Biochemist: What are the two sequences?

The target, a thioredoxin family protein from a Flavobacteriales bacterium: MKIIDYKKIWDNAMTYPSYRELIDRLIEEGKSTGPDQSQSLVDYTALNAQRMKRIDKTYHPNQALIETLSKLKGKVLVLTITESWCGDAAQIVPVASALLDQVGTPSRLVLRDENLDLIDQHLTNGGRSIPVVIVLDAKSLNVISTWGPRPAEVQKMVMDYKSLPEPKSPYSEFSKQVQLWYAKDKYQSIERELSELLAQNIG

The starting nanobody, numbered sequentially rather than by an antibody scheme: QVQLVESGGGLVQVGGSLRLSCVVSGSFGPPYLMGWYRQAPGKRREMVADIFEGGNADYAGSVKGRFTISRDNAKKTSYLQMNNVKPEDTGVYYCRLDSDGGYWGQGTQVTVSS

This is the structural model for those sequences.
């Protein structure tokens, strides 16, 4: 098991605005993040940029939550592993970034495929699933906790779909239902679960 | 027309390892999942693992930490690495492509012996 230099990773990590600028540039070039430049991933990147733009305009953290979580000031840093083509990341990253900005907790992003040693320390069931939200102690940079890749309700929804007997609706239709779930949830499950994760560090 | 060809099945001792492969050919649209399901005698076909184009994977609870799914998008191939196999892993393993419809391979037998 390799030792991860979290300080080096953090110092080179992107802010959310820098991540969005990278994505905008890649879209102009007809590209996605990561080494796989398949047209579908390029298309997801463009679609996800529209999703993140909408979330940037519509998500507003709860004021009472901001007051509670502002007690974290100086205690933690948040590092999130992402890629532009990931649909779950497109919902989670802008919400997490907006929340953490409002509460005054530093938040930065790295790309999975540029940080394979890092993602390999944070596998989900043996796989390199993203997003992964990593809470670091601000002084030691020790990992306190992690969260991802999906809110619990949508993870259950996904697993329930995969357990359905044939015949069942095709994945292309199910994937649309997942996106509708995020839209109808209005970011509440993301906000709640991340807030619970962060609140462990108050006191 | 979508065709799926599995390979790699066979006899494996308890605690051993086996790697399954599935090559997908034909025309299918995004989004899609490549996956593996299995069926033991007298039981329903159950999900084992699947993987999204970008590499996000989901696993059944019974195989977490023992099996790993991966893919090679250029070769339109998925792989199932089965480690530390148990007698309950015995069954016919089917490759599945799930996109605008569900497509299945013929299945490959995996038998775990003591």
């Amino acid at each position: 098991m390799k030792i991860i230099d979290y300080k080096k990773i953090w110092d080179n990590a992107m802010t959310y605005p820098s991540y969005r600028e990278l994505i905008d540039r890649l879209i102009e070039e007809g590209k996605s993040t990561g080494p796989d430049q398949s047209q579908s991933l390029v298309d997801y990147t463009a679609l996800n940029a529209q999703r993140m733009k909408r979330i940037d305009k519509t998500y507003h953290p709860n004021q009472a939550l901001i007051e509670t979580l502002s007690k974290l000031k100086g205690k933690v840093l948040v590092l999130t592993i992402t890629e532009s083509w990931c649909g779950d990341a497109a919902q989670i990253v802008p919400v997490a970034s907006a929340l953490l900005d409002q509460v005054g907790t530093p938040s930065r992003l790295v790309l999975r495929d540029e940080n394979l040693d890092l993602i390999d320390q944070h596998l989900t069931n043996g796989g390199r699933s993203i997003p992964v939200v990593i809470v670091l102690d601000a002084k030691s940079l020790n990992v306190i906790s992690t969260w991802g890749p999906r809110p619990a309700e949508v993870q259950k929804m996904v697993m329930d779909y995969k357990s359905l007997p044939e015949p069942k609706s095709p994945y292309s239709e199910f994937s649309k239902q997942v996106q509708l779930w995020y839209a109808k949830d209005k970011y509440q499950s993301i906000e709640r679960e991340l807030s619970e994760l962060l609140a462990q560090n108050i006191g | 027309q979508v065709q799926l060809v599995e390979s790699g099945g066979g006899l494996v001792q308890v605690g051993g390892s086996l790697r399954l492969s599935c090559v997908v050919s034909g025309s299918f649209g995004p989004p899609y999942l490549m996956g593996w399901y299995r069926q033991a005698p007298g039981k329903r076909r159950e999900m084992v693992a699947d993987i999204f184009e970008g590499g996000n994977a989901d696993y059944a609870g019974s195989v977490k930490g023992r099996f790993t799914i991966s893919r090679d998008n250029a070769k339109k191939t998925s792989y199932l690495q089965m480690n530390n196999v148990k007698p309950e892993d015995t069954g016919v393993y089917y490759c599945r492509l799930d996109s605008d419809g569900g497509y299945w391979g013929q299945g490959t037998q995996v038998t775990v012996s003591s």

Where do they meet?

Structural biologist: Every structure and outcome here is computed, and none is measured. The nanobody's CDR2 reaches the target's Ser40, Tyr44, Trp85, Arg112 and Lys162, plus a loop from Asn125 to Ile130. CDR1 and CDR3 converge on the target's Tyr171 and Ser172. Each candidate is compared with the template, the leading design at that point.

Biochemist: What do G101R and G102A do together in CDR3?

Structural biologist: Predicted binding is improved, and both edits enter the template. Arg101 only grazes the target's Pro170, as glycine did, while Ala102 now brushes its Glu166. The binder's Asn56 and Ala57 lose their contacts with the target's Ser129 and Ile130. Replacing glycines may stiffen CDR3, but the contacts don't explain the gain, and neither edit can be credited alone.

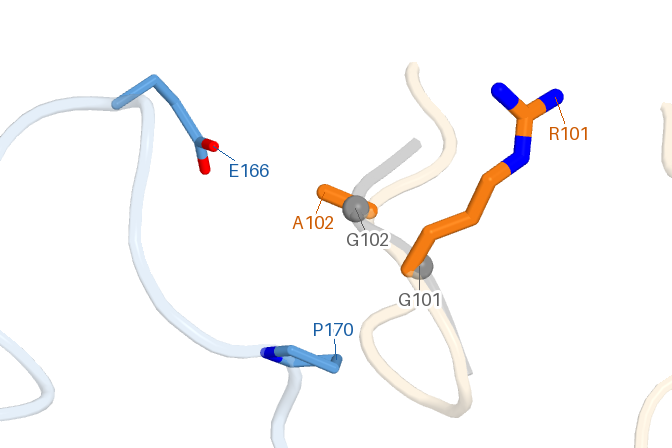
G101R and G102A near the target's Glu166 and Pro170, with old side chains gray, new ones orange and target residues blue. Throughout, dashed lines are the polar contacts of just the one model drawn; only those that persist from model to model count as bonds in the text.

Biochemist: And N56S, in CDR2?

Structural biologist: The modelled interaction gets stronger, so Ser56 is kept. Asparagine lay against the target's Trp85, whereas serine hydrogen-bonds to its Arg112. A small hydroxyl side chain seems well placed to engage that arginine.

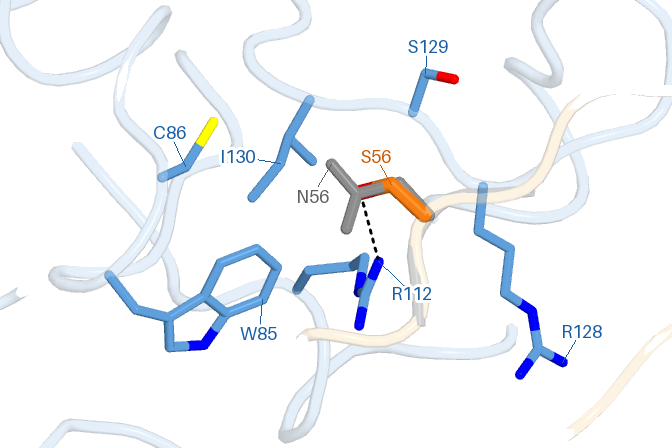
N56S with the target's Trp85, Arg112 and Ser129.

Biochemist: What about A57I, next door?

Structural biologist: It comes out far behind in the prediction. Alanine sat lightly by the target's Gly127 and Ser129; with isoleucine, the nanobody cannot be placed reliably. A branched hydrocarbon may fit poorly against this loop's polar backbone.

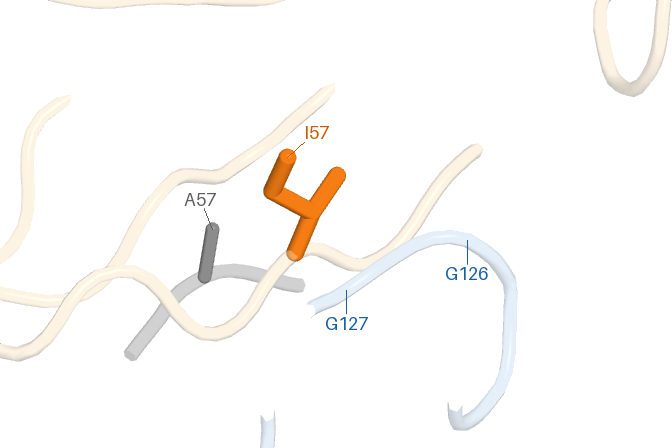
A57I beside the target's Gly126 and Gly127.

Biochemist: How does F52L fare in the same CDR?

Structural biologist: Predicted binding is sharply reduced. Phenylalanine touches three target aromatics, Tyr44, Trp85 and Tyr171, while leucine reaches only Tyr171. Contacts from the binder's Met47, Tyr59 and Arg71 go too. Spanning that cluster probably takes a broad ring.

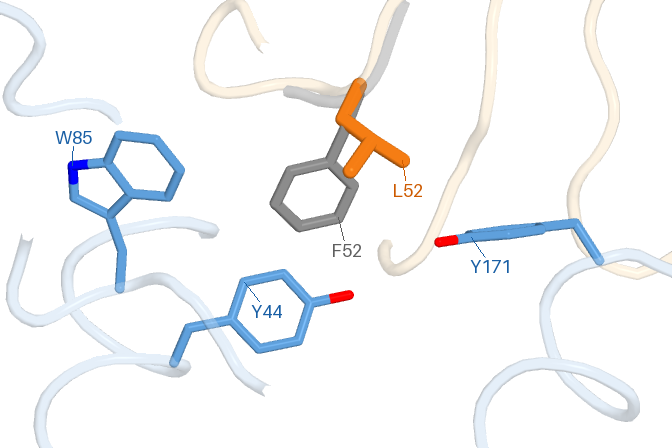
F52L among the target's Tyr44, Trp85 and Tyr171.

Biochemist: What happens with P30V in CDR1?

Structural biologist: That candidate is a much poorer predicted binder. Proline rests against the target's Ser40, and valine leaves no trustworthy model of the complex. Proline's constrained backbone may help shape CDR1.

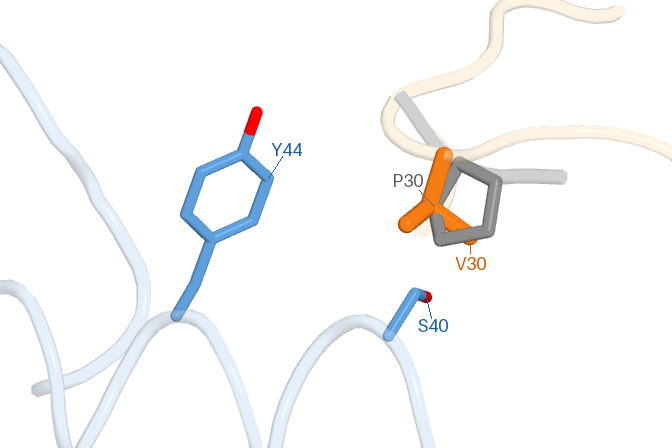
P30V near the target's Ser40 and Tyr44.

Biochemist: And A57D, back in CDR2?

Structural biologist: It is predicted to be beneficial and joins the template. Where alanine only skimmed the target loop, aspartate settles against Gly127 and hydrogen-bonds to the backbone of Arg128. A short polar side chain apparently offers that backbone a partner, which alanine and isoleucine side chains cannot.

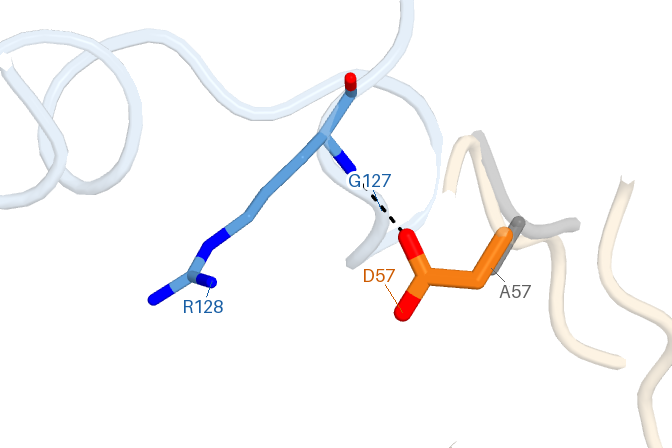
A57D with the target's Gly127 and Arg128.

Biochemist: What does E53F do in that CDR?

Structural biologist: The modelled interaction gets much weaker. Glutamate hydrogen-bonds to the target's Ser40 and Tyr44; phenylalanine touches both, plus Leu41, but forms neither bond. The binder's Phe52 loses Tyr44, and its Gly54 and Ser56 lose their bonds to Arg112, although Gly55 gains one. The added hydrophobic contact seems a poor trade for that polar network.

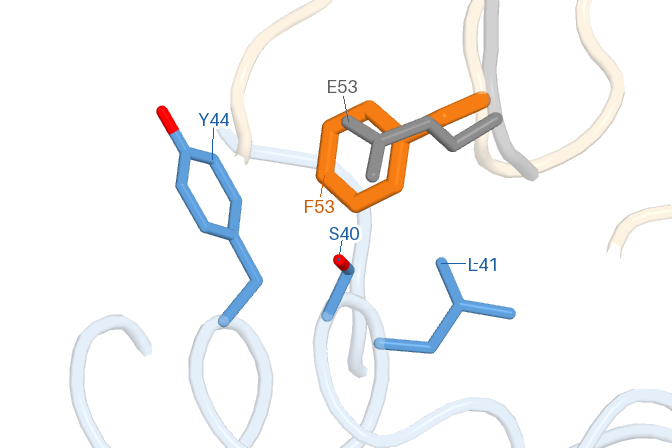
E53F with the target's Ser40, Leu41 and Tyr44.

Biochemist: How about L33W in CDR1?

Structural biologist: The prediction puts it far behind. Tryptophan keeps leucine's contact with the target's Tyr171 and adds Lys162, but the binder's Phe52 loses touch with Tyr171. The larger ring may crowd its neighbour out.

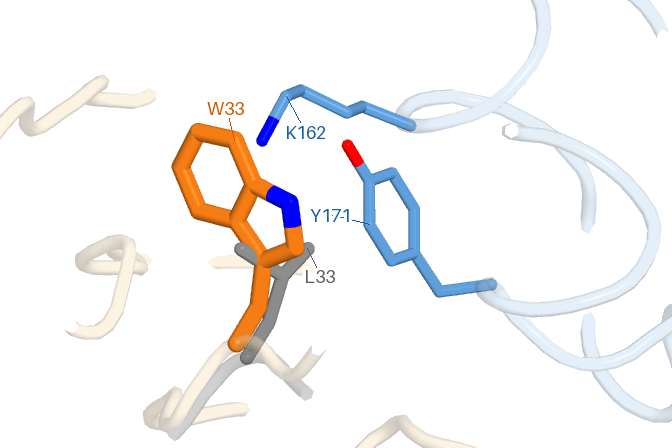
L33W with the target's Lys162 and Tyr171.

Biochemist: And S99M in CDR3?

Structural biologist: That edit is predicted to be strongly deleterious. Methionine retains serine's backbone hydrogen bonds to the target's Tyr171 and Ser172, and the binder's Pro30 even gains contact with Tyr44. The contacts leave this loss unexplained.

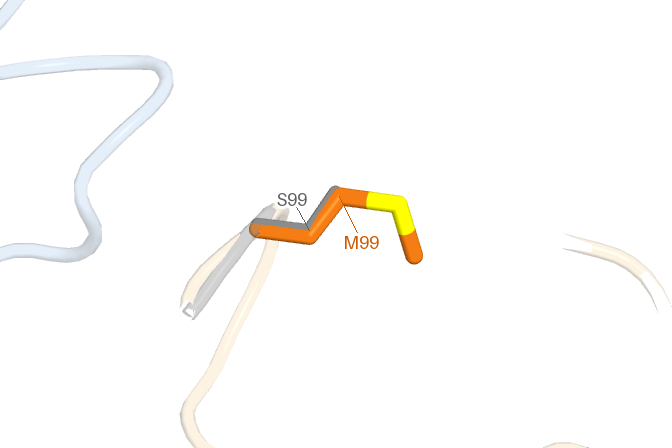
S99M, with no target residue close enough to be drawn.

Biochemist: What about P30M in CDR1?

Structural biologist: Predicted binding is reduced, though less severely than with valine. Methionine meets the target's Ser40 just as proline does. Both replacements give up proline's ring, which suggests that loop shape matters beyond the contact itself.

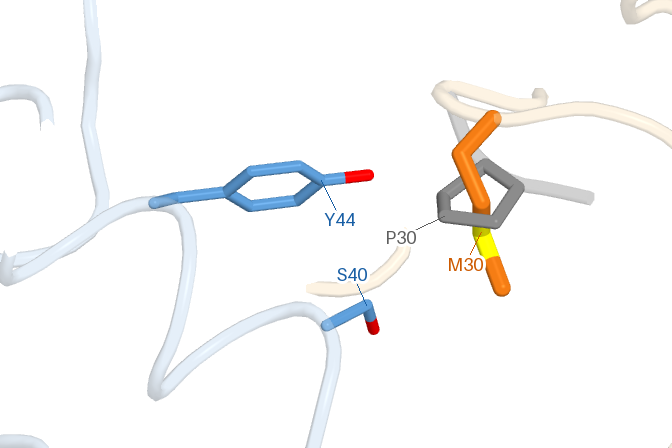
P30M near the target's Ser40 and Tyr44.

Biochemist: How does D50Q in CDR2 turn out?

Structural biologist: It makes a far poorer predicted binder. Aspartate forms a salt bridge with the target's Lys162, and with neutral glutamine no dependable binding arrangement emerges. The charge pair is probably an anchor, though glutamine's extra length could also matter.

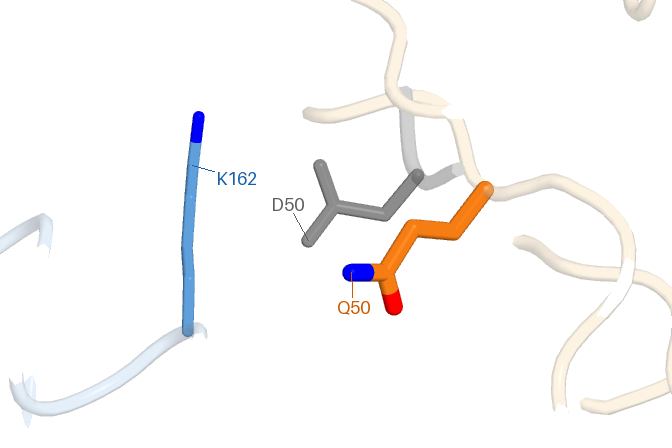
D50Q with the target's Lys162.

Biochemist: And D57T, in the same CDR?

Structural biologist: The modelled interaction gets considerably weaker. Threonine keeps the hydrogen bond to the target's Arg128 backbone and adds one from its own backbone to Ser129. However, it loses the fit against Gly127, and the binder's Asn73 no longer nestles against the target's Asp36. Polarity alone seems insufficient: threonine, like isoleucine, is uncharged and branches next to the backbone, and either feature might count against it.

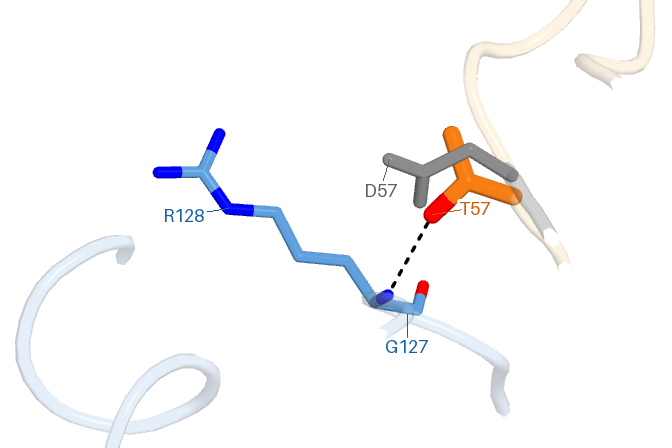
D57T with the target's Gly127 and Arg128.

Biochemist: What does D100S do in CDR3?

Structural biologist: Predicted binding is essentially unchanged, and the template keeps Asp100. Both residues make only glancing contact with the target's Pro170 and Ser172, so the charge here probably contributes little.

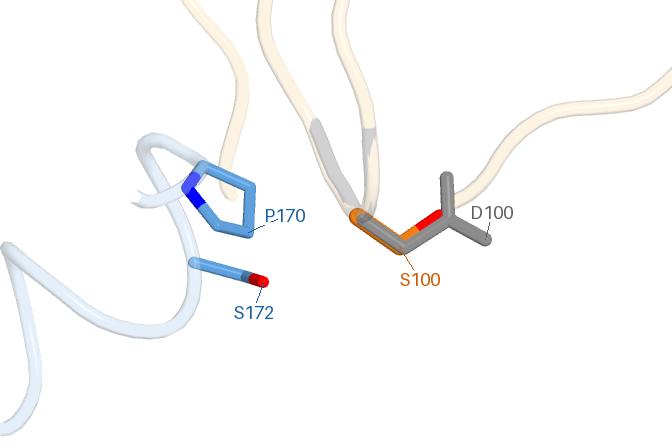
D100S near the target's Pro170 and Ser172.

Biochemist: How about Y32I in CDR1?

Structural biologist: This candidate comes out well behind in the prediction, by a large margin. Tyrosine hardly reaches the target's Tyr171, while isoleucine presses against both Tyr171 and Ser172. The binder's Pro31 loses those same partners and its Phe52 loses Tyr44. Glu53 and Asp98 gain contacts with the target's Leu41 and Pro170, apparently without compensating. Tyr32 may serve mainly to position its neighbours.

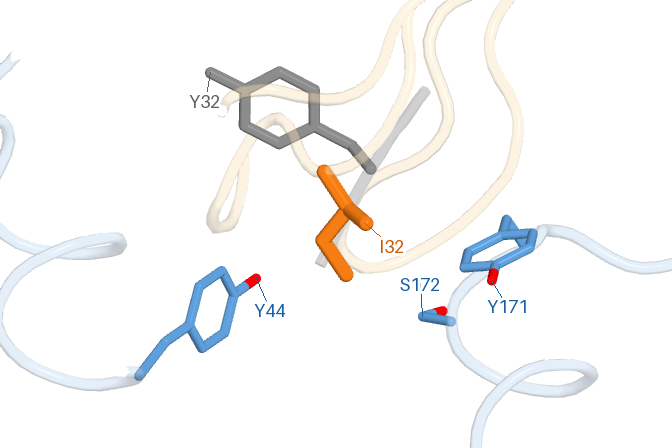
Y32I with the target's Tyr44, Tyr171 and Ser172.

Biochemist: And G54E in CDR2?

Structural biologist: Predicted binding is greatly reduced. Glycine's backbone hydrogen-bonds to the target's Arg112; with glutamate, the complex has no convincing model. There may be no room for the side chain, or the turn may need glycine's conformational freedom.

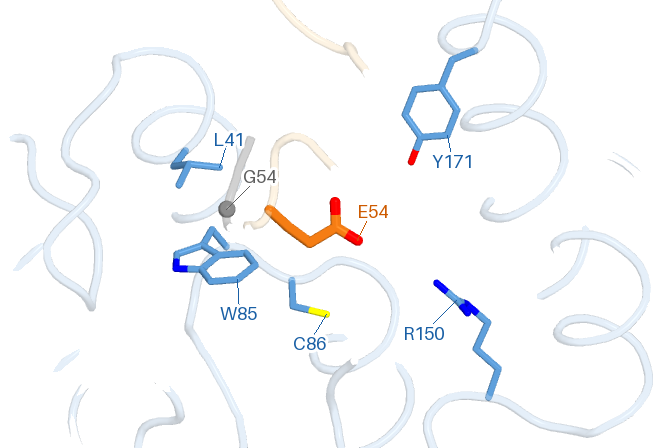
G54E with the target's Leu41, Trp85, Arg150 and Tyr171.

Biochemist: Which design leads overall?

Structural biologist: The one carrying G101R, G102A, N56S and A57D. It is a far better predicted binder than the start, with a confidently modelled interface.

Its sequence is: QVQLVESGGGLVQVGGSLRLSCVVSGSFGPPYLMGWYRQAPGKRREMVADIFEGGSDDYAGSVKGRFTISRDNAKKTSYLQMNNVKPEDTGVYYCRLDSDRAYWGQGTQVTVSS

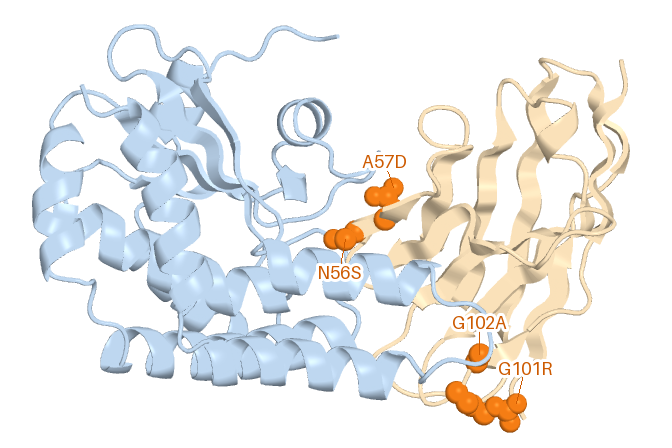
The whole final complex, target pale blue and binder pale orange, with side chains that differ from the start as orange spheres.

Biochemist: So what does this target want from a binder?

Structural biologist: The predictions favor a CDR2 that matches each patch it covers: acidic Asp50 for the target's Lys162, aromatic Phe52 for Tyr44, Trp85 and Tyr171, and hydrogen-bonding Glu53 for Ser40 and Tyr44. Small Gly54 and Ser56 suit the target's Arg112, and Asp57 suits its Gly127–Arg128 backbone. The binder's Asp58, Arg71 and Arg96 also form salt bridges, though no edit tests them.

Around the target's Ser40, Tyr171 and Ser172, they favor keeping the binder's Pro30, Tyr32, Leu33 and Ser99. Arg101 and Ala102 are favored as a pair, and position 100 accepts aspartate or serine. They disfavor extra bulk at binder positions 33, 54 and 99, isoleucine or threonine at 57, and new hydrophobic contacts that come at the cost of existing hydrogen bonds or a neighbour's fit.